# Reshaping an antibody against a NadR/Ttd14 AAA domain

The target is a bacterial NadR/Ttd14 AAA domain-containing protein, possibly just one domain of it. The site spans several helices and loops, mixing charged and hydrophobic side chains.

Target sequence: MDNHVVISGCSGGGKSTLIEALHRRGHAVVEEPGRRIVREEMEGTGAALPWVDLSAFARRAIAMALDDRKNASAVDGWVFFDRGLIDAAAALQHASGQPAVTQLGRHHRYHPRVFFAPPWPELFVSDDERPHDLSESMAEYQRLLTAYAALGYEIDILPRAGVEQRADYILARLAED

Starting antibody Fv: VH: QVQLVQSGAEVKKPGSSVKVSCKASGGSIYNYPISWVRQAPGQGLEWMGWITRALELTNYAQKFQGRVIITADESSNTAYMELNSLKSEDTAVYYCAKLPQVFPTFFHRFFSNDKDIWGQGTMVTVSS VL: DIVLTQTPLSLPVSLGDQASISCRSSQSLKGPFGDANLHWYLQKPGQSPKLLIYKVSTRDSGVPDRFSGSGSGTDFTLKISRVEAEDLGVYFCSQENPKLRVTFGAGTKLELK

In silico complex, binder last:
């Protein structure tokens, strides 16, 4: 779907704020499946929490991402996805070894340009007491880059700029397509 | 570096309520859980609950369910713990803390750190 | 909620002694891959607690290697190979369940004979 735009990349500050800024500008947005699943599982049994069963979590995320695209198919303007099907498939592939990225990603296509929120190592080093979390965040970032590149997406790394400048950047790049 | 600074000591009467604040500096409270832990004089640690704004969730220890309310105000970067229907056995030092907790590695922060972060503690005395 | 039982509650030592503190949980803490979210803290007089060891056996940054943690299932142990004066205080074990609910042991006071 040419109007379904994924924003992926490093976990942490900036991506959710950016999604919010795009929503304030009048664009449709879709909340990250992982956050919705954790919220639901915390209120339920917890059997599919990602720290309990990452494969079950990823399968739920895949199903939710497919449903999100179906529900967004009637929207005429841009729809910005805070992560999507490929992110979930990459998680399943990491957890189980199944080739979920290619199995699902070839047939379910987003807009060809995907925007990535990069890690800011300088922020983590100066203000973060958790070097392990930075290493895990970098590893996840690299896996996602690899997944989207393997599917032929054009990866567009967001500038290290304020949230409104990032939103401007996204909309300008999409207008050039 | 994140720091947690709590409101000052309070003296309360039985049956009243107390609300302790916990202001974060050097980082936003939006992205990680803030726990509340109390310690009566000469006693051990009791976890009361946590709030995480990123998940829009709170979680309370069973002992305090119905008496404790944990909230957060992102604009002031401050968490609050309110304890109602105070009794003399609620006399304790109340800490806010960022504790080691595991969150999703692929969609949310994965969290294992070399420093836990504790507020300085707030003494609450309940006496007639 | 999971109950953690620490033994002993008081552990008198001489400097240079080995020390061993036990934490037993009311139910298994074993995760799907054999890991447990069991942690150890030290609280010195007048101070907030401070993390020593997380996930059973991993020392926090700056913690000396004379501290070691071990255990699985319901039985966990903190060991100090040679007690120093700075090690005196109250030791707590803690755990969190999959929904991140936390409990603490009652504490073990490490003190001079």
């Amino acid at each position: 779907m040419d109007n379904h735009v994924v924003i992926s990349g490093c976990s942490g500050g900036g991506k959710s704020t950016l999604i919010e800024a795009l929503h304030r500008r009048g664009h449709a947005v879709v909340e990250e499946p992982g956050r919705r699943i954790v919220r639901e599982e915390m209120e339920g049994t917890g059997a599919a929490l990602p720290w309990v069963d990452l494969s079950a979590f990823a399968r739920r995320a895949i199903a939710m991402a497919l449903d999100d695209r179906k529900n967004a198919s009637a929207v005429d303007g841009w729809v910005f996805f805070d992560r999507g099907l490929i992110d979930a498939a990459a998680a399943l592939q990491h957890a189980s070894g199944q080739p979920a990225v290619t199995q699902l990603g070839r047939h379910h296509r987003y807009h060809p340009r995907v925007f990535f929120a990069p890690p800011w190592p300088e922020l983590f080093v100066s203000d973060d007491e958790r070097p392990h979390d930075l290493s895990e965040s970098m590893a996840e970032y690299q896996r996602l880059l690899t997944a989207y590149a393997a599917l032929g997406y054009e990866i567009d790394i967001l500038p290290r700029a304020g949230v409104e400048q990032r939103a401007d950047y996204i909309l300008a790049r999409l207008a050039e397509d | 570096q994140v720091q947690l600074v709590q409101s000052g000591a309070e003296v309360k009467k039985p049956g009243s309520s107390v609300k302790v604040s916990c202001k974060a500096s050097g980082g936003s409270i939006y992205n990680y859980p803030i726990s509340w832990v109390r310690q009566a004089p000469g006693q051990g640690l009791e976890w009361m609950g946590w709030i995480t704004r990123a998940l829009e969730l709170t979680n309370y220890a069973q002992k305090f369910q119905g008496r404790v309310i944990i909230t957060a105000d992102e604009s002031s970067n401050t968490a609050y713990m309110e304890l109602n229907s105070l009794k003399s056995e609620d006399t304790a030092v109340y800490y806010c803390a960022k504790l080691p907790q595991v969150f999703p590695t692929f969609f949310h922060r994965f969290f294992s750190n070399d420093k836990d972060i504790w507020g300085q503690g707030t003494m609450v005395t309940v006496s007639s | 909620d999971i109950v953690l039982t620490q033994t002993p509650l008081s552990l008198p030592v001489s400097l240079g002694d080995q020390a061993s503190i036990s934490c037993r949980s009311s139910q298994s803490l074993k995760g799907p891959f054999g890991d447990a979210n069991l942690h150890w803290y030290l609280q010195k007089p007048g101070q907030s607690p401070k993390l020593l060891i997380y996930k059973v056996s991993t020392r926090d940054s700056g913690v000396p290697d004379r501290f070691s943690g071990s255990g699985s299932g319901t039985d966990f142990t903190l060991k100090i190979s040679r007690v120093e004066a700075e090690d005196l205080g109250v030791y707590f074990c803690s755990q969190e369940n999959p929904k991140l609910r936390v409990t603490f042991g009652a504490g073990t006071k490490l003190e001079l004979k």

Binder residues carry HC (heavy chain) or LC (light chain), numbered sequentially along each chain; unprefixed residues are the target's. Every structure and binding verdict here comes from computation, not experiment. Each mutant is built on the running best, initially the starting design, and compared with it.

## 1. What does a hydroxyl add in HC F107Y?

HC F107, in CDR-H3, rests against A91. The modelled interface deteriorates, and the mutation is dropped. The binder moves, tyrosine meets R83 and D87, and HC F103 loses W51. A polar tip may suit the surface around A91 poorly.

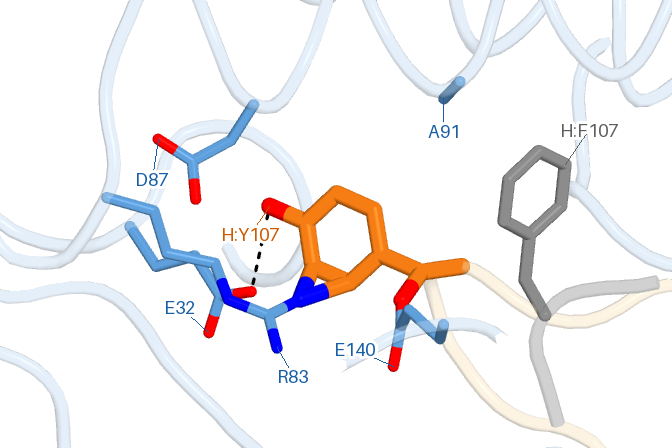
HC F107Y near R83, D87 and A91, with the old binder overlaid on the new pose: old side chain gray, new orange, target residues blue. These views use one predicted model apiece and draw its polar contacts as dashes; only those that persist from model to model count as bonds in the text.

## 2. How does HC F106K fare?

HC F106 lies against L54, H94, E140 and R143. Predicted binding is about the same, so the starting design stays. Lysine only grazes E136, but the binder resettles, with HC R109 forming a salt bridge to E32 and HC F110 reaching P50 and W51. These gains may offset the lost ring.

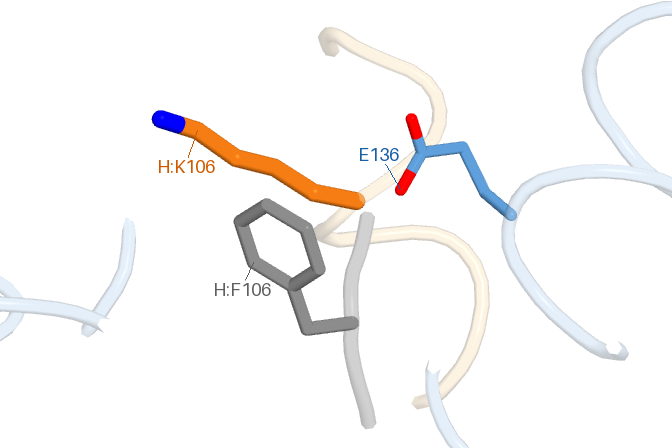
HC F106K beside E136, with the old binder overlaid.

## 3. What happens with HC F110L?

HC F110, also in CDR-H3, has no lasting contact with the target. The modelled interface holds level, and the mutation is set aside. Leucine finds no partner either, and although the binder repositions, gains and losses elsewhere appear to cancel.

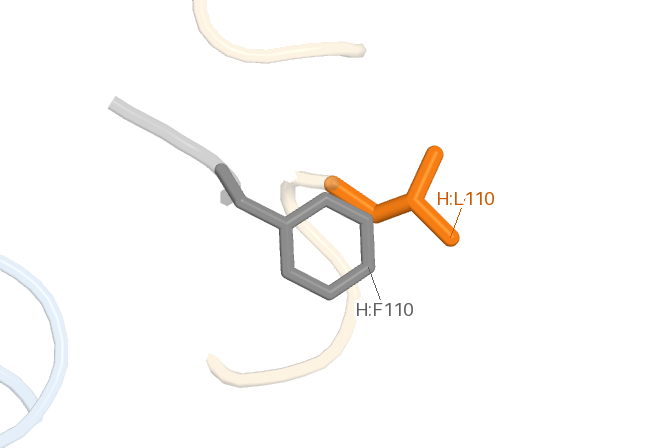
HC F110L with the old binder overlaid and no target residue close enough to draw.

## 4. What comes of HC G26N/F106Y/H108R?

Of the original residues, only HC F106 engages the target, at L54, H94, E140 and R143. The mutant is expected to bind about as well and is not kept. Tyrosine retains L54 and E140, while HC N26, in CDR-H1, stays clear. HC R108 forms salt bridges with D133 and E136, and HC R109 with E32. Exposed charge pairs may gain little because they compete with water.

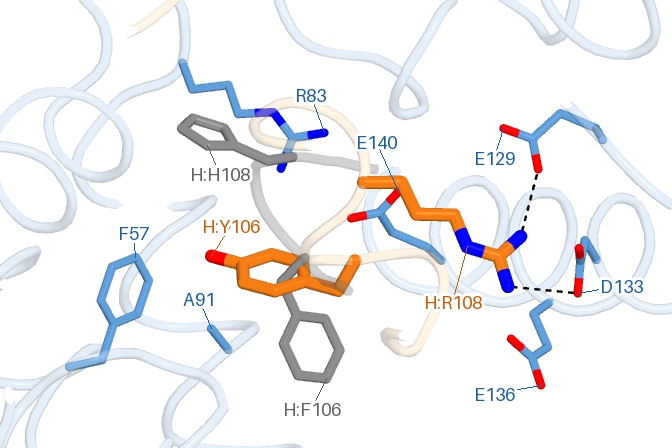
HC F106Y/H108R among target residues including F57, D133, E136 and E140.

## 5. How does HC A54F/H108F/R109S compare?

HC A54, in CDR-H2, brushes R35 and R39, while HC H108 and HC R109 make no consistent contact. The modelled interface improves, making this the running best.

HC F54 leans on R35. HC F108 nestles among G34, P50, W51 and F57, its backbone hydrogen-bonding to S11, and HC S109 hydrogen-bonds to K15 and E32. A buried ring beside a small polar residue plausibly anchors CDR-H3, though no single mutation can be credited.

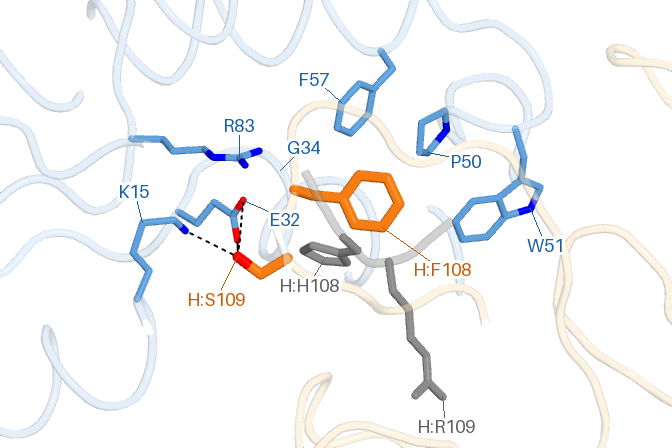
HC H108F/R109S with K15, E32, G34, P50, W51 and F57.

## 6. What does HC F110L do in this setting?

HC F110 now lightly touches W51. This time the mutant is expected to be a weaker binder, and it is discarded. Leucine skims D133 as the binder moves; HC F107 leaves A91 and HC S109 loses its backbone bond to E32. The ring may support this particular loop arrangement, which would explain why it was dispensable earlier.

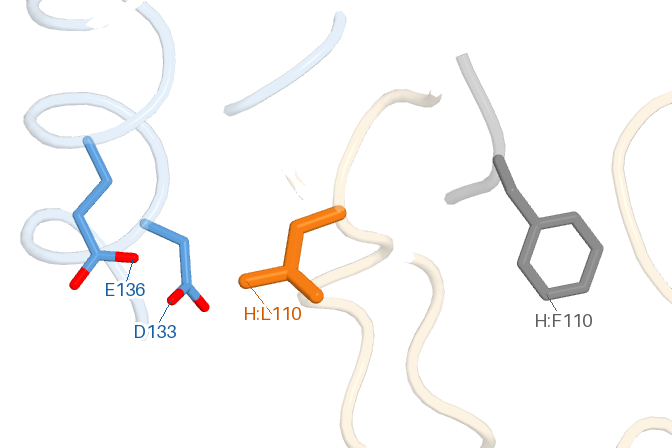
HC F110L near D133 and E136, with the old binder overlaid.

## 7. Where does HC F54I/F108E/D116N lead?

HC F54 contacts R35, HC F108 sits among G34, P50, W51 and F57, and HC D116 has no regular partner. The modelled interface deteriorates, leaving the running best in place. In an altered pose, HC I54 bonds to R35 through its backbone and HC N116 remains unengaged. HC E108 hydrogen-bonds to S137 but approaches the likewise negative E140. Lost ring burial and repulsion are plausible causes, though neither is isolated.

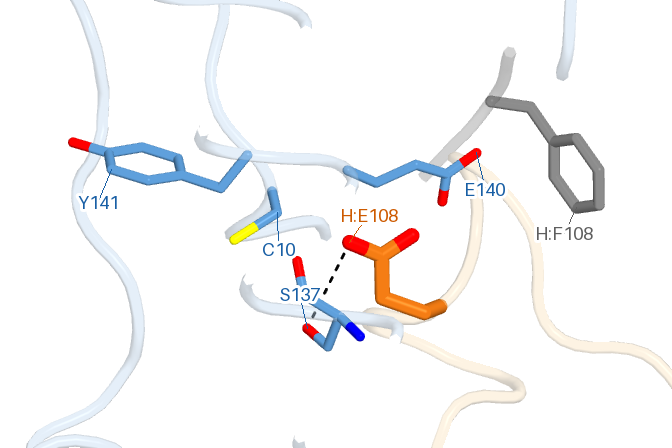
HC F108E near S137, E140 and Y141, with the old binder overlaid.

## 8. What is the effect of HC L55P?

HC L55, in CDR-H2, touches V38 and makes a backbone hydrogen bond to R39. A much weaker binder is expected, so leucine stays. Proline contacts R35, V38 and R39, but the hydrogen bond disappears, the binder shifts, and HC F108 loses G34. Proline lacks a backbone NH and restricts loop shape, either of which could be responsible.

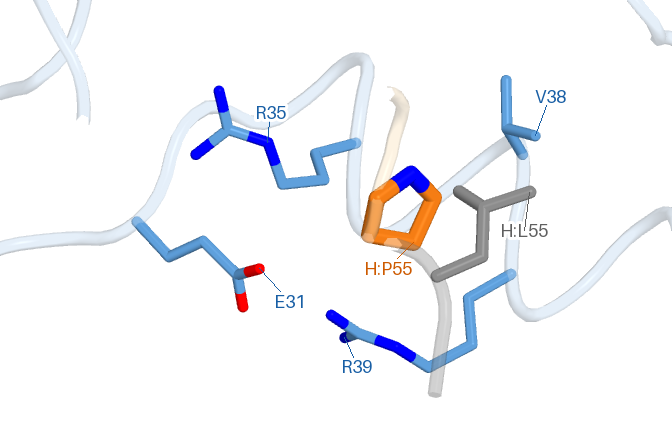
HC L55P beside R35, V38 and R39.

## 9. What follows from HC P104K?

HC P104, in CDR-H3, makes only glancing contact with E136. The modelled interface improves, and this mutant becomes the running best. Lysine merely brushes W51, so its own contacts do not explain the gain. HC F107 now lies against A90, E140 and L144, while HC F108 loses F57. Removing proline may let the loop settle differently.

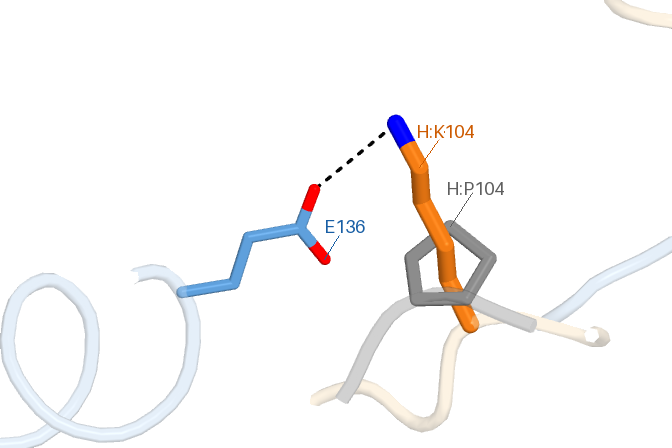
HC P104K with E136.

## 10. How does HC L55I/E56T/F103Y turn out?

HC L55 holds V38 and R39, HC E56 lacks a stable partner, and HC F103 meets W51. The mutant is expected to be a weaker binder and is passed over. Isoleucine keeps leucine's contacts and adds R35, threonine grazes R39, and tyrosine retains W51. However, HC L57 loses R39 and HC F107 loses A90 and L144. The cost may be indirect and cannot be assigned to one mutation.

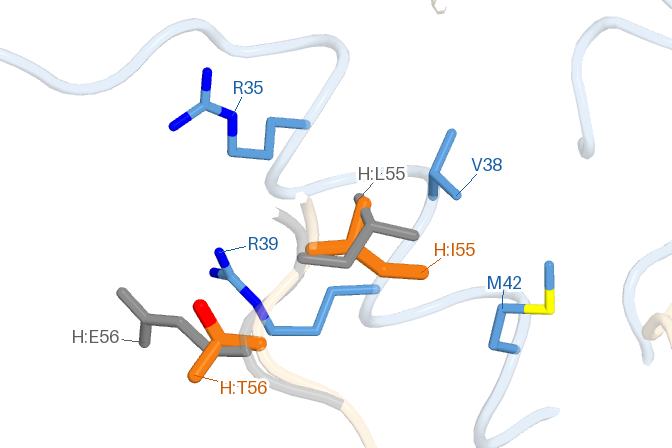
HC L55I/E56T beside R35, V38, R39 and M42.

## 11. What about HC F54L/F108Y with LC K99I?

HC F54 contacts R35, and HC F108 now lies against G34, R35, V38 and W51. LC K99, in CDR-L3, touches M42 and T45 and hydrogen-bonds to the G44 backbone. The modelled interface deteriorates sharply, and none of these mutations is kept.

HC L54 only skims R35 and R39, and LC I99 retains just M42. With the binder displaced, HC Y108 bonds to the G34 backbone and meets P50 and F57, while HC S109 loses K15. Disturbing several loops together probably compounds the damage.

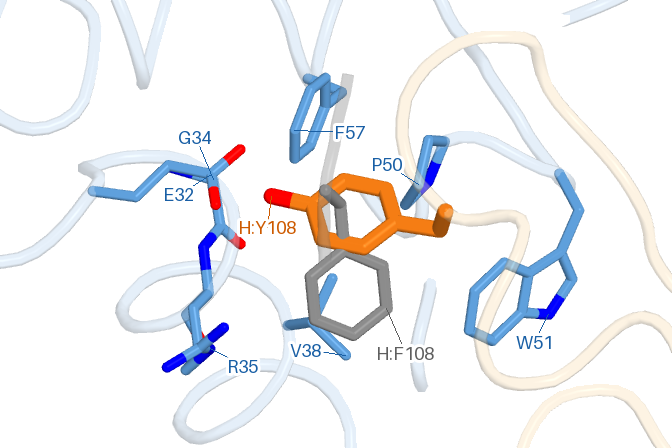
HC F108Y near G34, P50, W51 and F57, with the old binder overlaid.

## 12. What changes with HC L57F/F103W/S112P?

HC L57, in CDR-H2, spans R39, M42 and E43; HC F103 meets W51; and HC S112 brushes P131. A weaker binder is expected, so the running best stands. HC F57 loses R39, tryptophan keeps W51, and proline grazes D133. LC K99 loses T45 but bonds to the M42 backbone. The larger rings gain no new partners, though the proline could also be at fault.

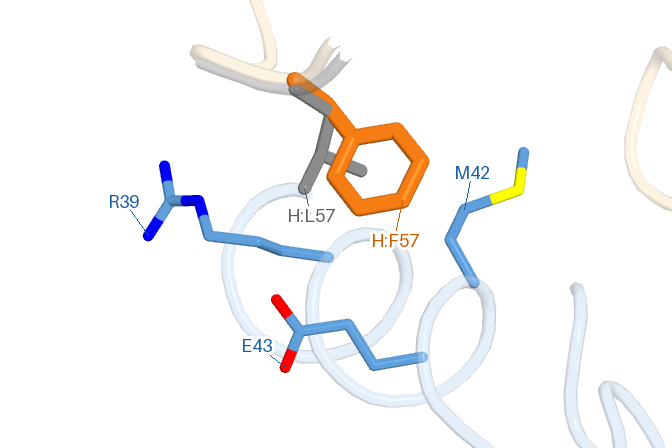
HC L57F beside R39, M42 and E43.

## 13. How does the interface respond to HC D114T?

HC D114, in CDR-H3, rests against H132. Predicted binding hardly changes, and aspartate is retained. Threonine makes no persistent contact, suggesting that this touch on H132 matters little. HC F107 trades A90, E140 and L144 for F57 and R83, so its exact partners appear flexible.

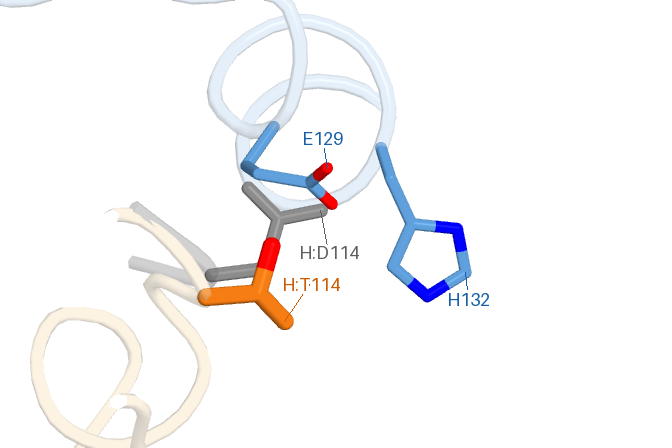
HC D114T near E129 and H132.

## 14. What does reversing a charge do in LC K99E?

LC K99 contacts M42 and T45 and bonds to the G44 backbone. The modelled interface deteriorates, and lysine stays. Glutamate keeps only M42, as isoleucine did. Neither side chain can donate a hydrogen bond to a backbone carbonyl, a likely reason to prefer lysine; nearby E41 may also disfavor an acid.

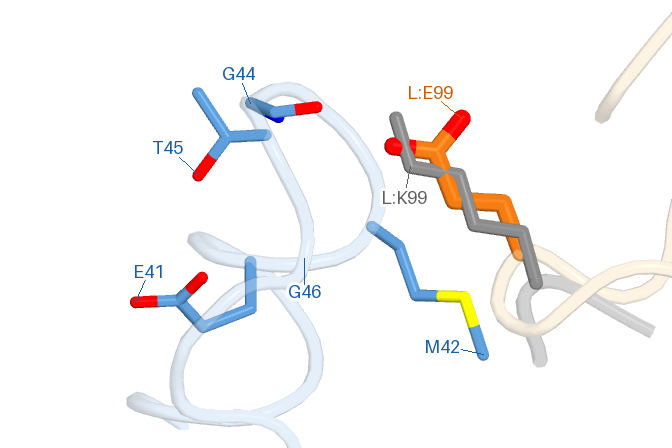
LC K99E near E41, M42, G44 and T45.

## What does this target want from a binder?

The overall best is mutant 9, carrying HC A54F/P104K/H108F/R109S. It is expected to be a much stronger binder than the starting design, and its interface is modelled with confidence.

Final sequence: VH: QVQLVQSGAEVKKPGSSVKVSCKASGGSIYNYPISWVRQAPGQGLEWMGWITRFLELTNYAQKFQGRVIITADESSNTAYMELNSLKSEDTAVYYCAKLPQVFKTFFFSFFSNDKDIWGQGTMVTVSS VL: DIVLTQTPLSLPVSLGDQASISCRSSQSLKGPFGDANLHWYLQKPGQSPKLLIYKVSTRDSGVPDRFSGSGSGTDFTLKISRVEAEDLGVYFCSQENPKLRVTFGAGTKLELK

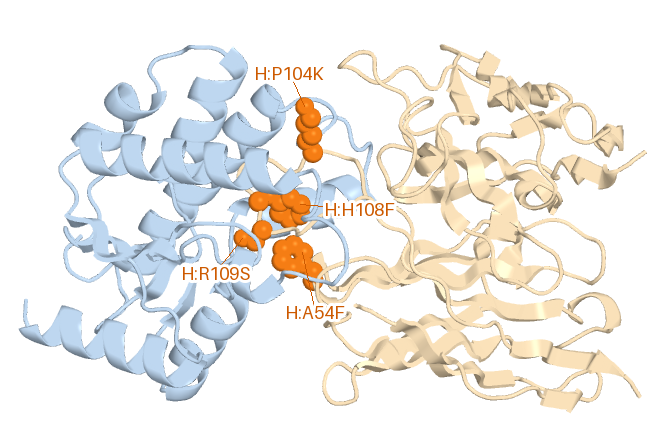
The final complex, with the target pale blue, the binder pale orange and the mutated side chains as orange spheres.

In CDR-H3, the predictions favor phenylalanine at HC 107, against A90, A91 and L144, and at HC 108, between the G34–V38 stretch and W51. Beside them, a small polar HC S109 bonds to K15 and E32. The preferences at HC 108 and HC 109 rest on combined mutations. Lysine is favored over proline at HC 104, and HC F110 appears to offer indirect support.

In CDR-H2, the favored design lays HC F54, HC L55 and HC L57 along the helix from R35 to E43, keeping the backbone bond from HC L55 to R39. In CDR-L3, it keeps LC K99 as a hydrogen-bond donor to G44, flanked by LC P98 at W51 and V52 and LC L100 at M42.

The predictions argue most strongly against proline at HC 55. They also disfavor tyrosine at HC 107, glutamate at LC 99 and, less certainly, polar replacements at HC 108. HC 114 looks tolerant, as does HC 106 in the starting design, and the added salt bridges bring no net predicted gain.